# A minibinder against a Bacteroidota cation transporter

The target was a cation transporter from Bacteroidota, possibly a single domain of it.

Target sequence: MILQATPSEVSLDEVKSKLLDLSEIMKFHDLHVWSLDGNYNVMSVHVRLKQDYKLSEVSDLKEKIRYRLHEESIEHVTIEIGGKDGGCSYGKSKI

Starting binder: SFYYAYNGGGKPSKAGYLLPIRVTREVIAEHKQKIKNSTSKKDIARYRRIIRLARKQIRYLKREIKRIEAQQ

This is the structural model for those sequences.
Amino acid sequence: MILQATPSEVSLDEVKSKLLDLSEIMKFHDLHVWSLDGNYNVMSVHVRLKQDYKLSEVSDLKEKIRYRLHEESIEHVTIEIGGKDGGCSYGKSKI
Amino acid sequence: SFYYAYNGGGKPSKAGYLLPIRVTREVIAEHKQKIKNSTSKKDIARYRRIIRLARKQIRYLKREIKRIEAQQ
């Protein structure tokens, strides 16, 4: 059974705040945080941007997000980016 | 183990669970490489535990996708 809770060292309020403090971000959804062995914290999130930024600007934004989340004890994060209309114009997921 | 999911006020979606599966597969690949490059028995044991838990996580995520698909 998997409990619907975050790892104790991860502050969801700080994670959400650090995402929304970035002026490029309109909103986020489908945020998932989990721990694999109690100390290795992993996150995924879909982010919607306010504008259709260039690929170089999106790449820089992803690195900024990774740095800020590492400060919140997230060792690995993958970010799916959508433009102002919500499409996955910057990348695609495949199973 | 701990798992938290937030949908942003919308309905859960298949797309929302596909990304965590991709992430978890990336973690497995990373830890397989760490085992290959390590000579520490203690570290290798931890990496194997992480891989095992990640595989369990993928099974959970796939069940969640099937649950969502059944509601469509």

All structures and outcomes here were computed, and none was tested experimentally.

## The binder's N-terminal loop and helix 1

Trial 1 combined Phe2Ile, Val23Phe and Leu53Ile, and the modelled interaction got weaker. In the starting binder, loop residue Phe2 lay against target Ala5, Thr6 and Pro7, Val23 in helix 1 against target Trp34 and Thr78, and Leu53 in helix 2 against target Leu36 and Asp37. The variant could not be placed reliably. A phenyl ring may have crowded position 23, but no edit could be singled out.

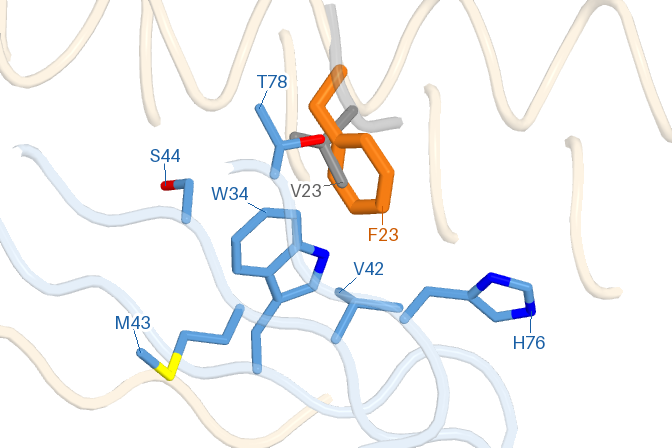
Val23Phe near target Trp34, Val42 and Thr78, with the old side chain gray, the new one orange and target residues blue. In every panel, a dashed line is a polar contact in that particular model; only those that persist from model to model count as bonds in the text.

In trial 2, Ala15Gly left the modelled interaction essentially unchanged. This helix 1 alanine had no consistent target contact, and glycine only grazed target His46, so the methyl group seemed dispensable.

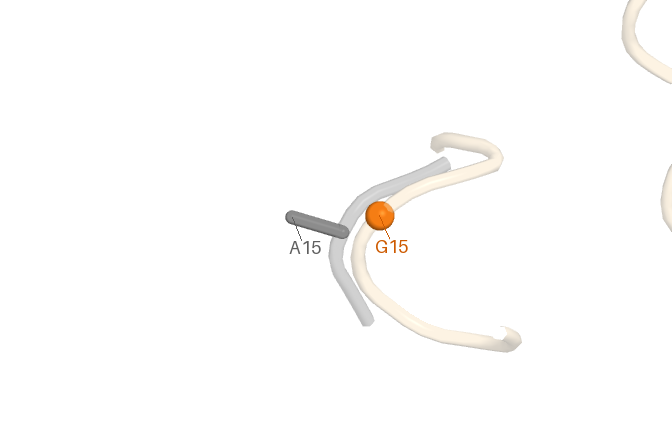
Ala15Gly, with no target residue near enough to draw.

Phe2Leu, in trial 3, made little difference to the modelled interaction. Leucine lost the contacts with target Ala5 and Pro7 but still met Thr6 and kept the backbone hydrogen bond to Ser35. The aromatic ring was apparently not required.

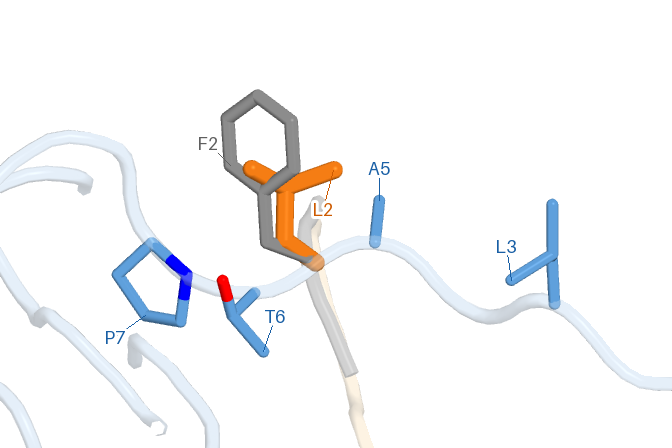
Phe2Leu beside target Ala5, Thr6 and Pro7.

Trial 4 brought together Phe2Gln, Leu19Tyr and Glu26Asn, and the modelled interaction weakened. In helix 1, Leu19 had rested on target Ser44 and His46, while Glu26 had hydrogen-bonded to target His76 and Thr78. The edits made position 2 polar, enlarged 19, and shortened and neutralized 26. No dependable pose emerged to show which mattered, and the starting design remained the current lead.

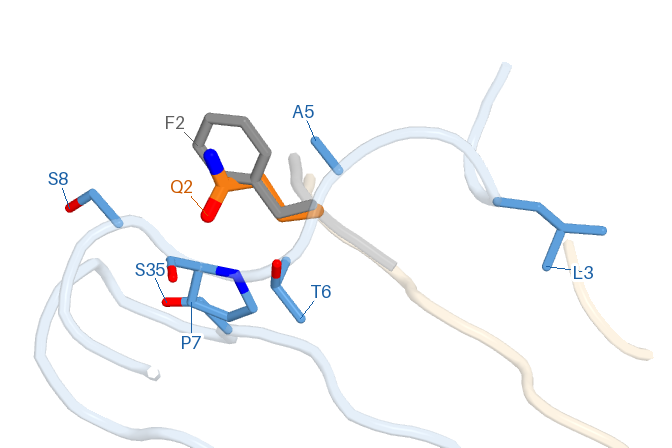
Phe2Gln near target Ala5, Thr6, Pro7 and Ser35.

With Lys11Leu in trial 5, the modelled interaction got stronger, and the variant became the current lead. Neither side chain at this loop position steadily touched the target, so direct contacts did not explain the gain. The pose shifted, and binder Gln57 gained a hydrogen bond to target Trp34. Meanwhile the binder's loop lost hydrogen bonds from Phe2 to target Ser35 and from Tyr3 to target His32, along with Tyr4's contact with target Leu12.

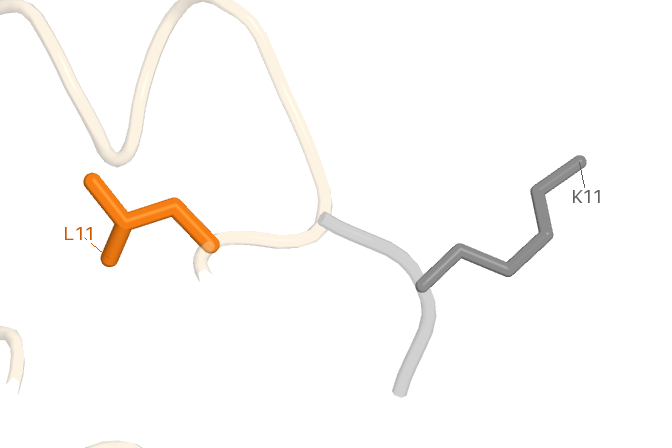
Lys11Leu, with the old binder overlaid on the new pose and no target residue close enough to show.

## Around the target's strands

Trial 6 introduced Val23Asp, which weakened the modelled interaction. Aspartate kept valine's contacts with target Trp34 and Thr78, added Ser44, and hydrogen-bonded to His76 and Thr78. However, the pose moved: although some loop contacts returned, binder Glu26 lost its bond to target His76 and binder Gln57 its bond to Trp34. Burying a carboxylate, and competing with Glu26 for partners, probably cost more than the new bonds repaid.

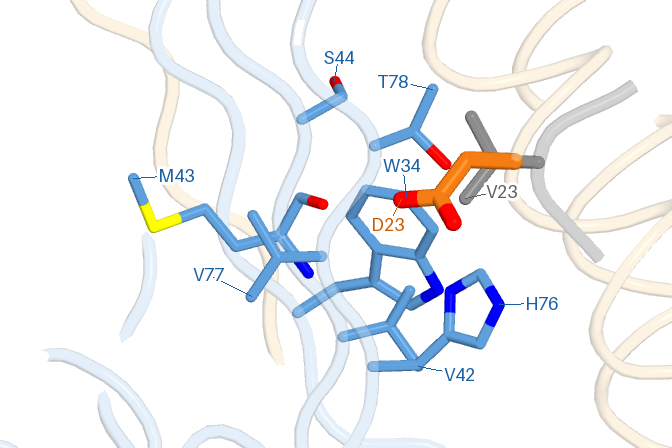
Val23Asp among target Trp34, Ser44, His76 and Thr78.

The modelled interaction became much weaker with Val27Thr, Arg46Ala and Tyr60Arg in trial 7. Val27 in helix 1 had contacted target Tyr40, Val42 and His76, whereas threonine kept only Tyr40 in a shifted pose. In helix 2, Ala46 lost arginine's faint contacts with target Tyr40 and Glu75, and position 60 had no steady partner before or after. Putting a hydroxyl into a largely nonpolar patch at 27 was a plausible cause, though it was not tested alone.

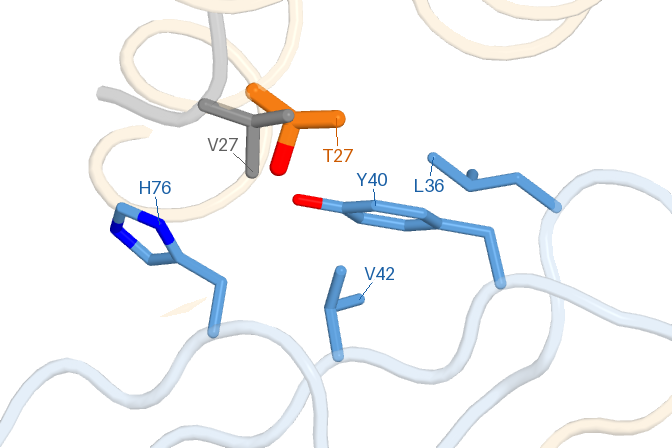
Val27Thr next to target Tyr40, Val42 and His76.

Trial 8 made Tyr3Ser, Ala15Ser and Glu30Ile, and the modelled interaction weakened sharply. Ser3 still touched target Trp34 and added backbone hydrogen bonds to target Gln4 and Ala5, while Ser15 only brushed target His46. In helix 1, Ile30 leaned on target His76 but could not form glutamate's hydrogen bond to it. The binder also moved, separating its Gln57 from target Trp34 and Leu36. These losses may have outweighed the gains, but the blame could not be divided among the edits.

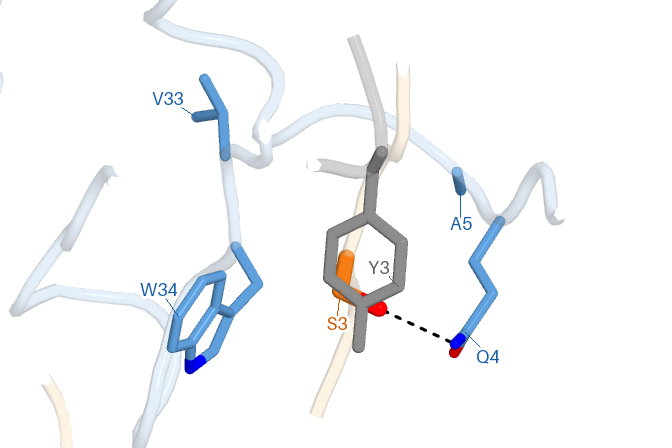
Tyr3Ser near target Gln4, Ala5 and Trp34, with the old binder superimposed on the new pose.

In trial 9, Val23Pro strengthened the modelled interaction and was carried into the current lead alongside Leu11. Proline met the same target residues as valine, Trp34 and Thr78. Nearby, binder Leu19 gained contacts with target His32 and Trp34, and binder Glu26 settled against target His76. Proline usually disrupts helices, but here its compact, nonpolar ring may have seated the helix more closely. A preference for small, uncharged groups would also fit the aspartate and phenylalanine variants.

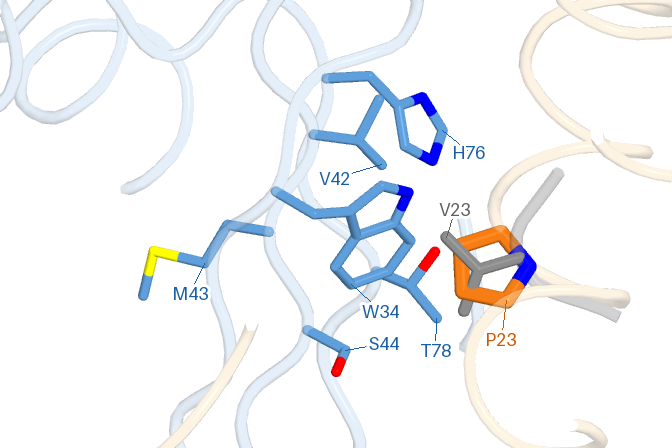
Val23Pro facing target Trp34, Val42 and Thr78.

## Polar contacts near target Trp34 and His76

Gln57Glu in trial 10 gave a weaker modelled interaction. From helix 2, glutamine had hydrogen-bonded to target Trp34 and the backbone of Ser35. Glutamate kept the contact with target Leu36 but lost both bonds. As the two side chains are nearly identical in shape, the likely causes were the added charge and the loss of the amide's hydrogen-bond donor.

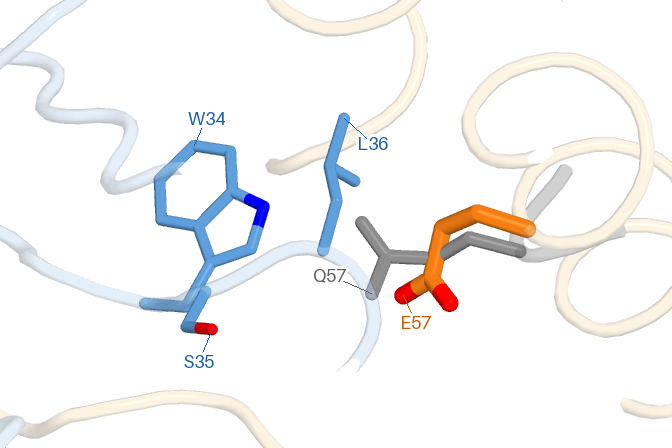
Gln57Glu beside target Trp34, Ser35 and Leu36.

Trial 11 reversed a charge with Glu26Arg, and the modelled interaction got far weaker. Arginine gave up the hydrogen bonds to target His76 and Thr78. Instead it formed a salt bridge with Glu80, bonded to the Ser93 backbone and lay against Thr78 and Lys94. Binder Val27 gained target Val42, but binder Leu19 lost Trp34. The new partners apparently could not replace a well-placed hydrogen-bond acceptor.

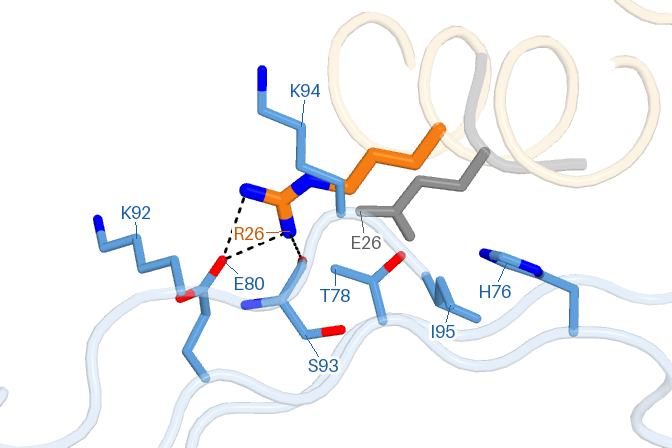
Glu26Arg with target His76, Thr78, Glu80, Ser93 and Lys94.

After Leu19Val in trial 12, the modelled interaction stayed about the same, and the current lead kept leucine. The shorter valine retained target His32 but no longer reached Trp34, suggesting that this contact contributed little.

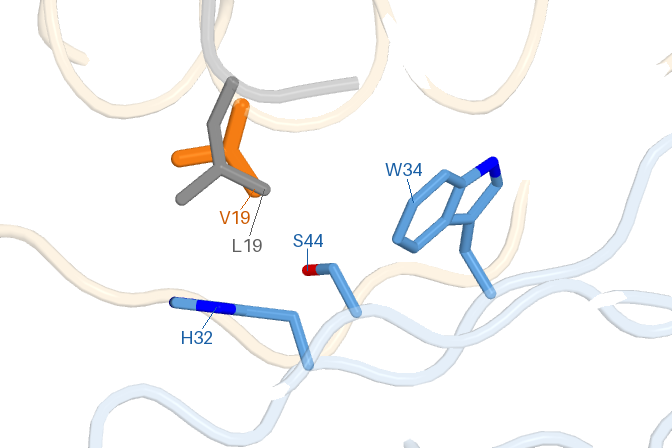
Leu19Val near target His32, Trp34 and Ser44.

A weaker modelled interaction followed Glu26Lys in trial 13. The pose shifted, and lysine merely rested on target Thr78, without glutamate's hydrogen bonds to it or His76. Like the arginine result, this suggested that the site preferred a carboxylate to a long, positively charged donor.

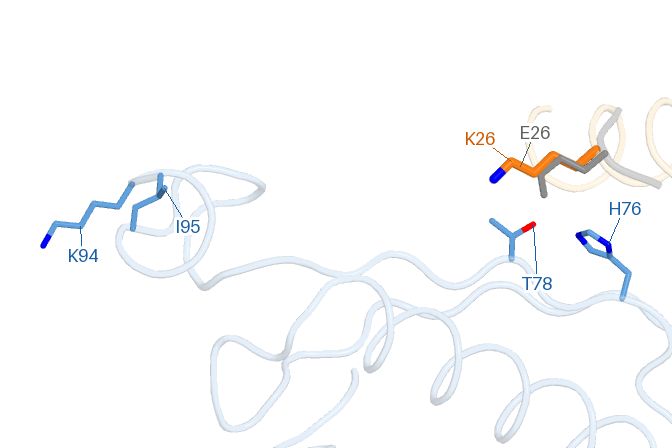
Glu26Lys near target His76, Thr78 and Lys94.

## Helix 2 and the target's loops

Trial 14 tested Ala54Arg, and the modelled interaction became much weaker. Alanine had sat against target Leu36, while the variant yielded no trustworthy pose. There was probably too little room for a long, charged side chain on this nonpolar surface.

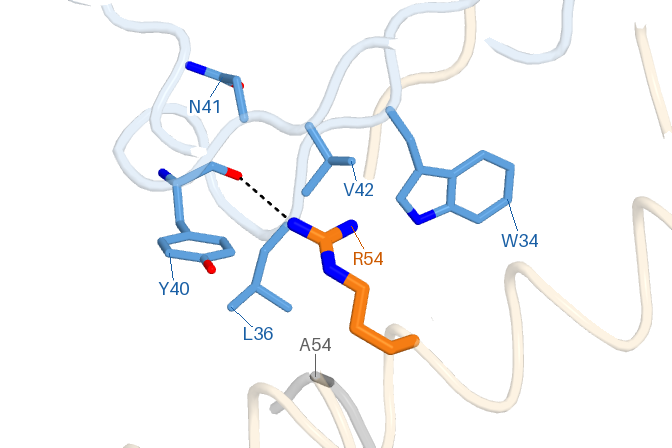
Ala54Arg among target Trp34, Leu36, Tyr40 and Val42.

Tyr4Asn, Pro20Met and Tyr60Phe together made the modelled interaction stronger in trial 15, and all entered the current lead. In the binder's loop, Asn4 gave up tyrosine's contact with target Ile2 and only skimmed Val33. Met20 lay on target Trp34, as proline had. Phe60 rested against target Ile2, where tyrosine had only grazed Met1 and Ile2. Methionine may have suited helix 1 better, and phenylalanine the nonpolar Ile2, but no edit's share was isolated.

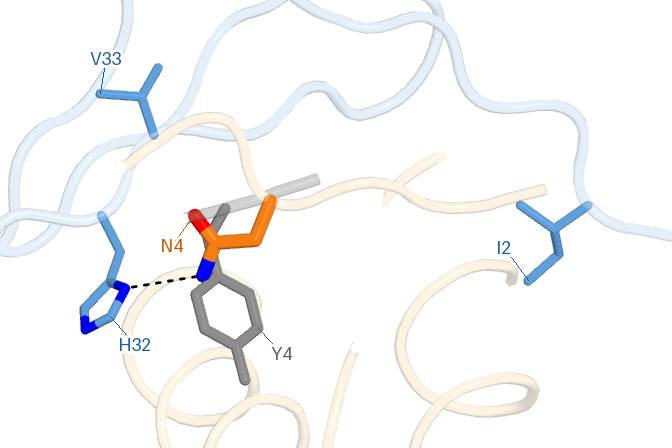
Tyr4Asn near target Ile2, His32 and Val33.

In trial 16, Ile50Phe weakened the modelled interaction. Both side chains contacted target Tyr40, but the pose shifted and binder Tyr6 picked up target Pro7. The bulkier ring may have displaced helix 2, although the contacts gave no clear explanation.

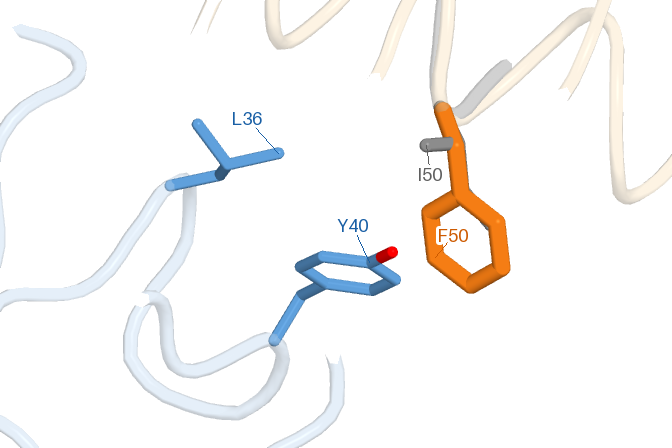
Ile50Phe beside target Leu36 and Tyr40.

## What the target wants from a binder

The best design came from trial 15 and carried Tyr4Asn, Lys11Leu, Pro20Met, Val23Pro and Tyr60Phe. Its modelled interaction was far stronger than the starting design's, and its interface was confidently predicted.

Final binder: SFYNAYNGGGLPSKAGYLLMIRPTREVIAEHKQKIKNSTSKKDIARYRRIIRLARKQIRFLKREIKRIEAQQ

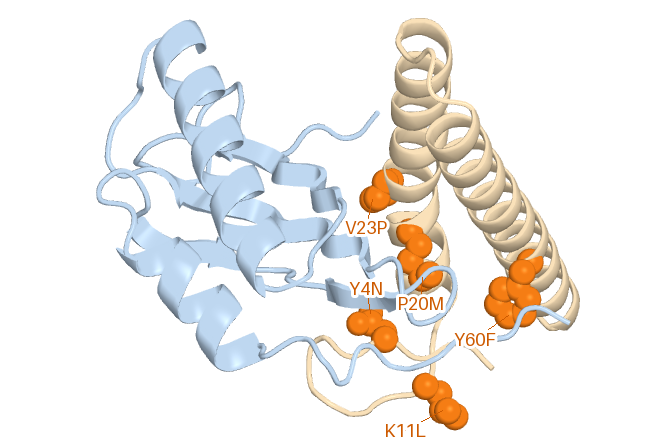
The final complex, with the target pale blue, the binder pale orange and side chains that differ from the start as orange spheres.

The predictions favored an interface carried by the two helices, with the N-terminal loop receding. On helix 1, they favored nonpolar side chains over the target's strands: leucine or valine at binder position 19 against His32, Met20 on Trp34, a compact Pro23 on Trp34 and Thr78, and Val27 on Tyr40 and His76. Binder Glu26 supplied acceptors for target His76 and Thr78. The best model also paired binder Glu30 with target His76, Arg22 with target Glu80, and His31 with target Tyr40, though none of these was varied alone.

On helix 2, the predictions favored a neutral amide at 57 for target Trp34 and Ser35, a small residue at 54 against target Leu36, and isoleucine at 50 against target Tyr40. Binder Leu53 on target Leu36 and Asp37, Phe60 on target Ile2, and a salt bridge from binder Arg49 to target Asp37 completed this face. Leucine was preferred to lysine at 11, away from the contacts.

The predictions disfavored negative charge at 23 or 57, positive charge at 26, arginine at 54 and an aromatic ring at 50. New hydrogen bonds or salt bridges did not help when they came at the expense of those made by Glu26 and Gln57.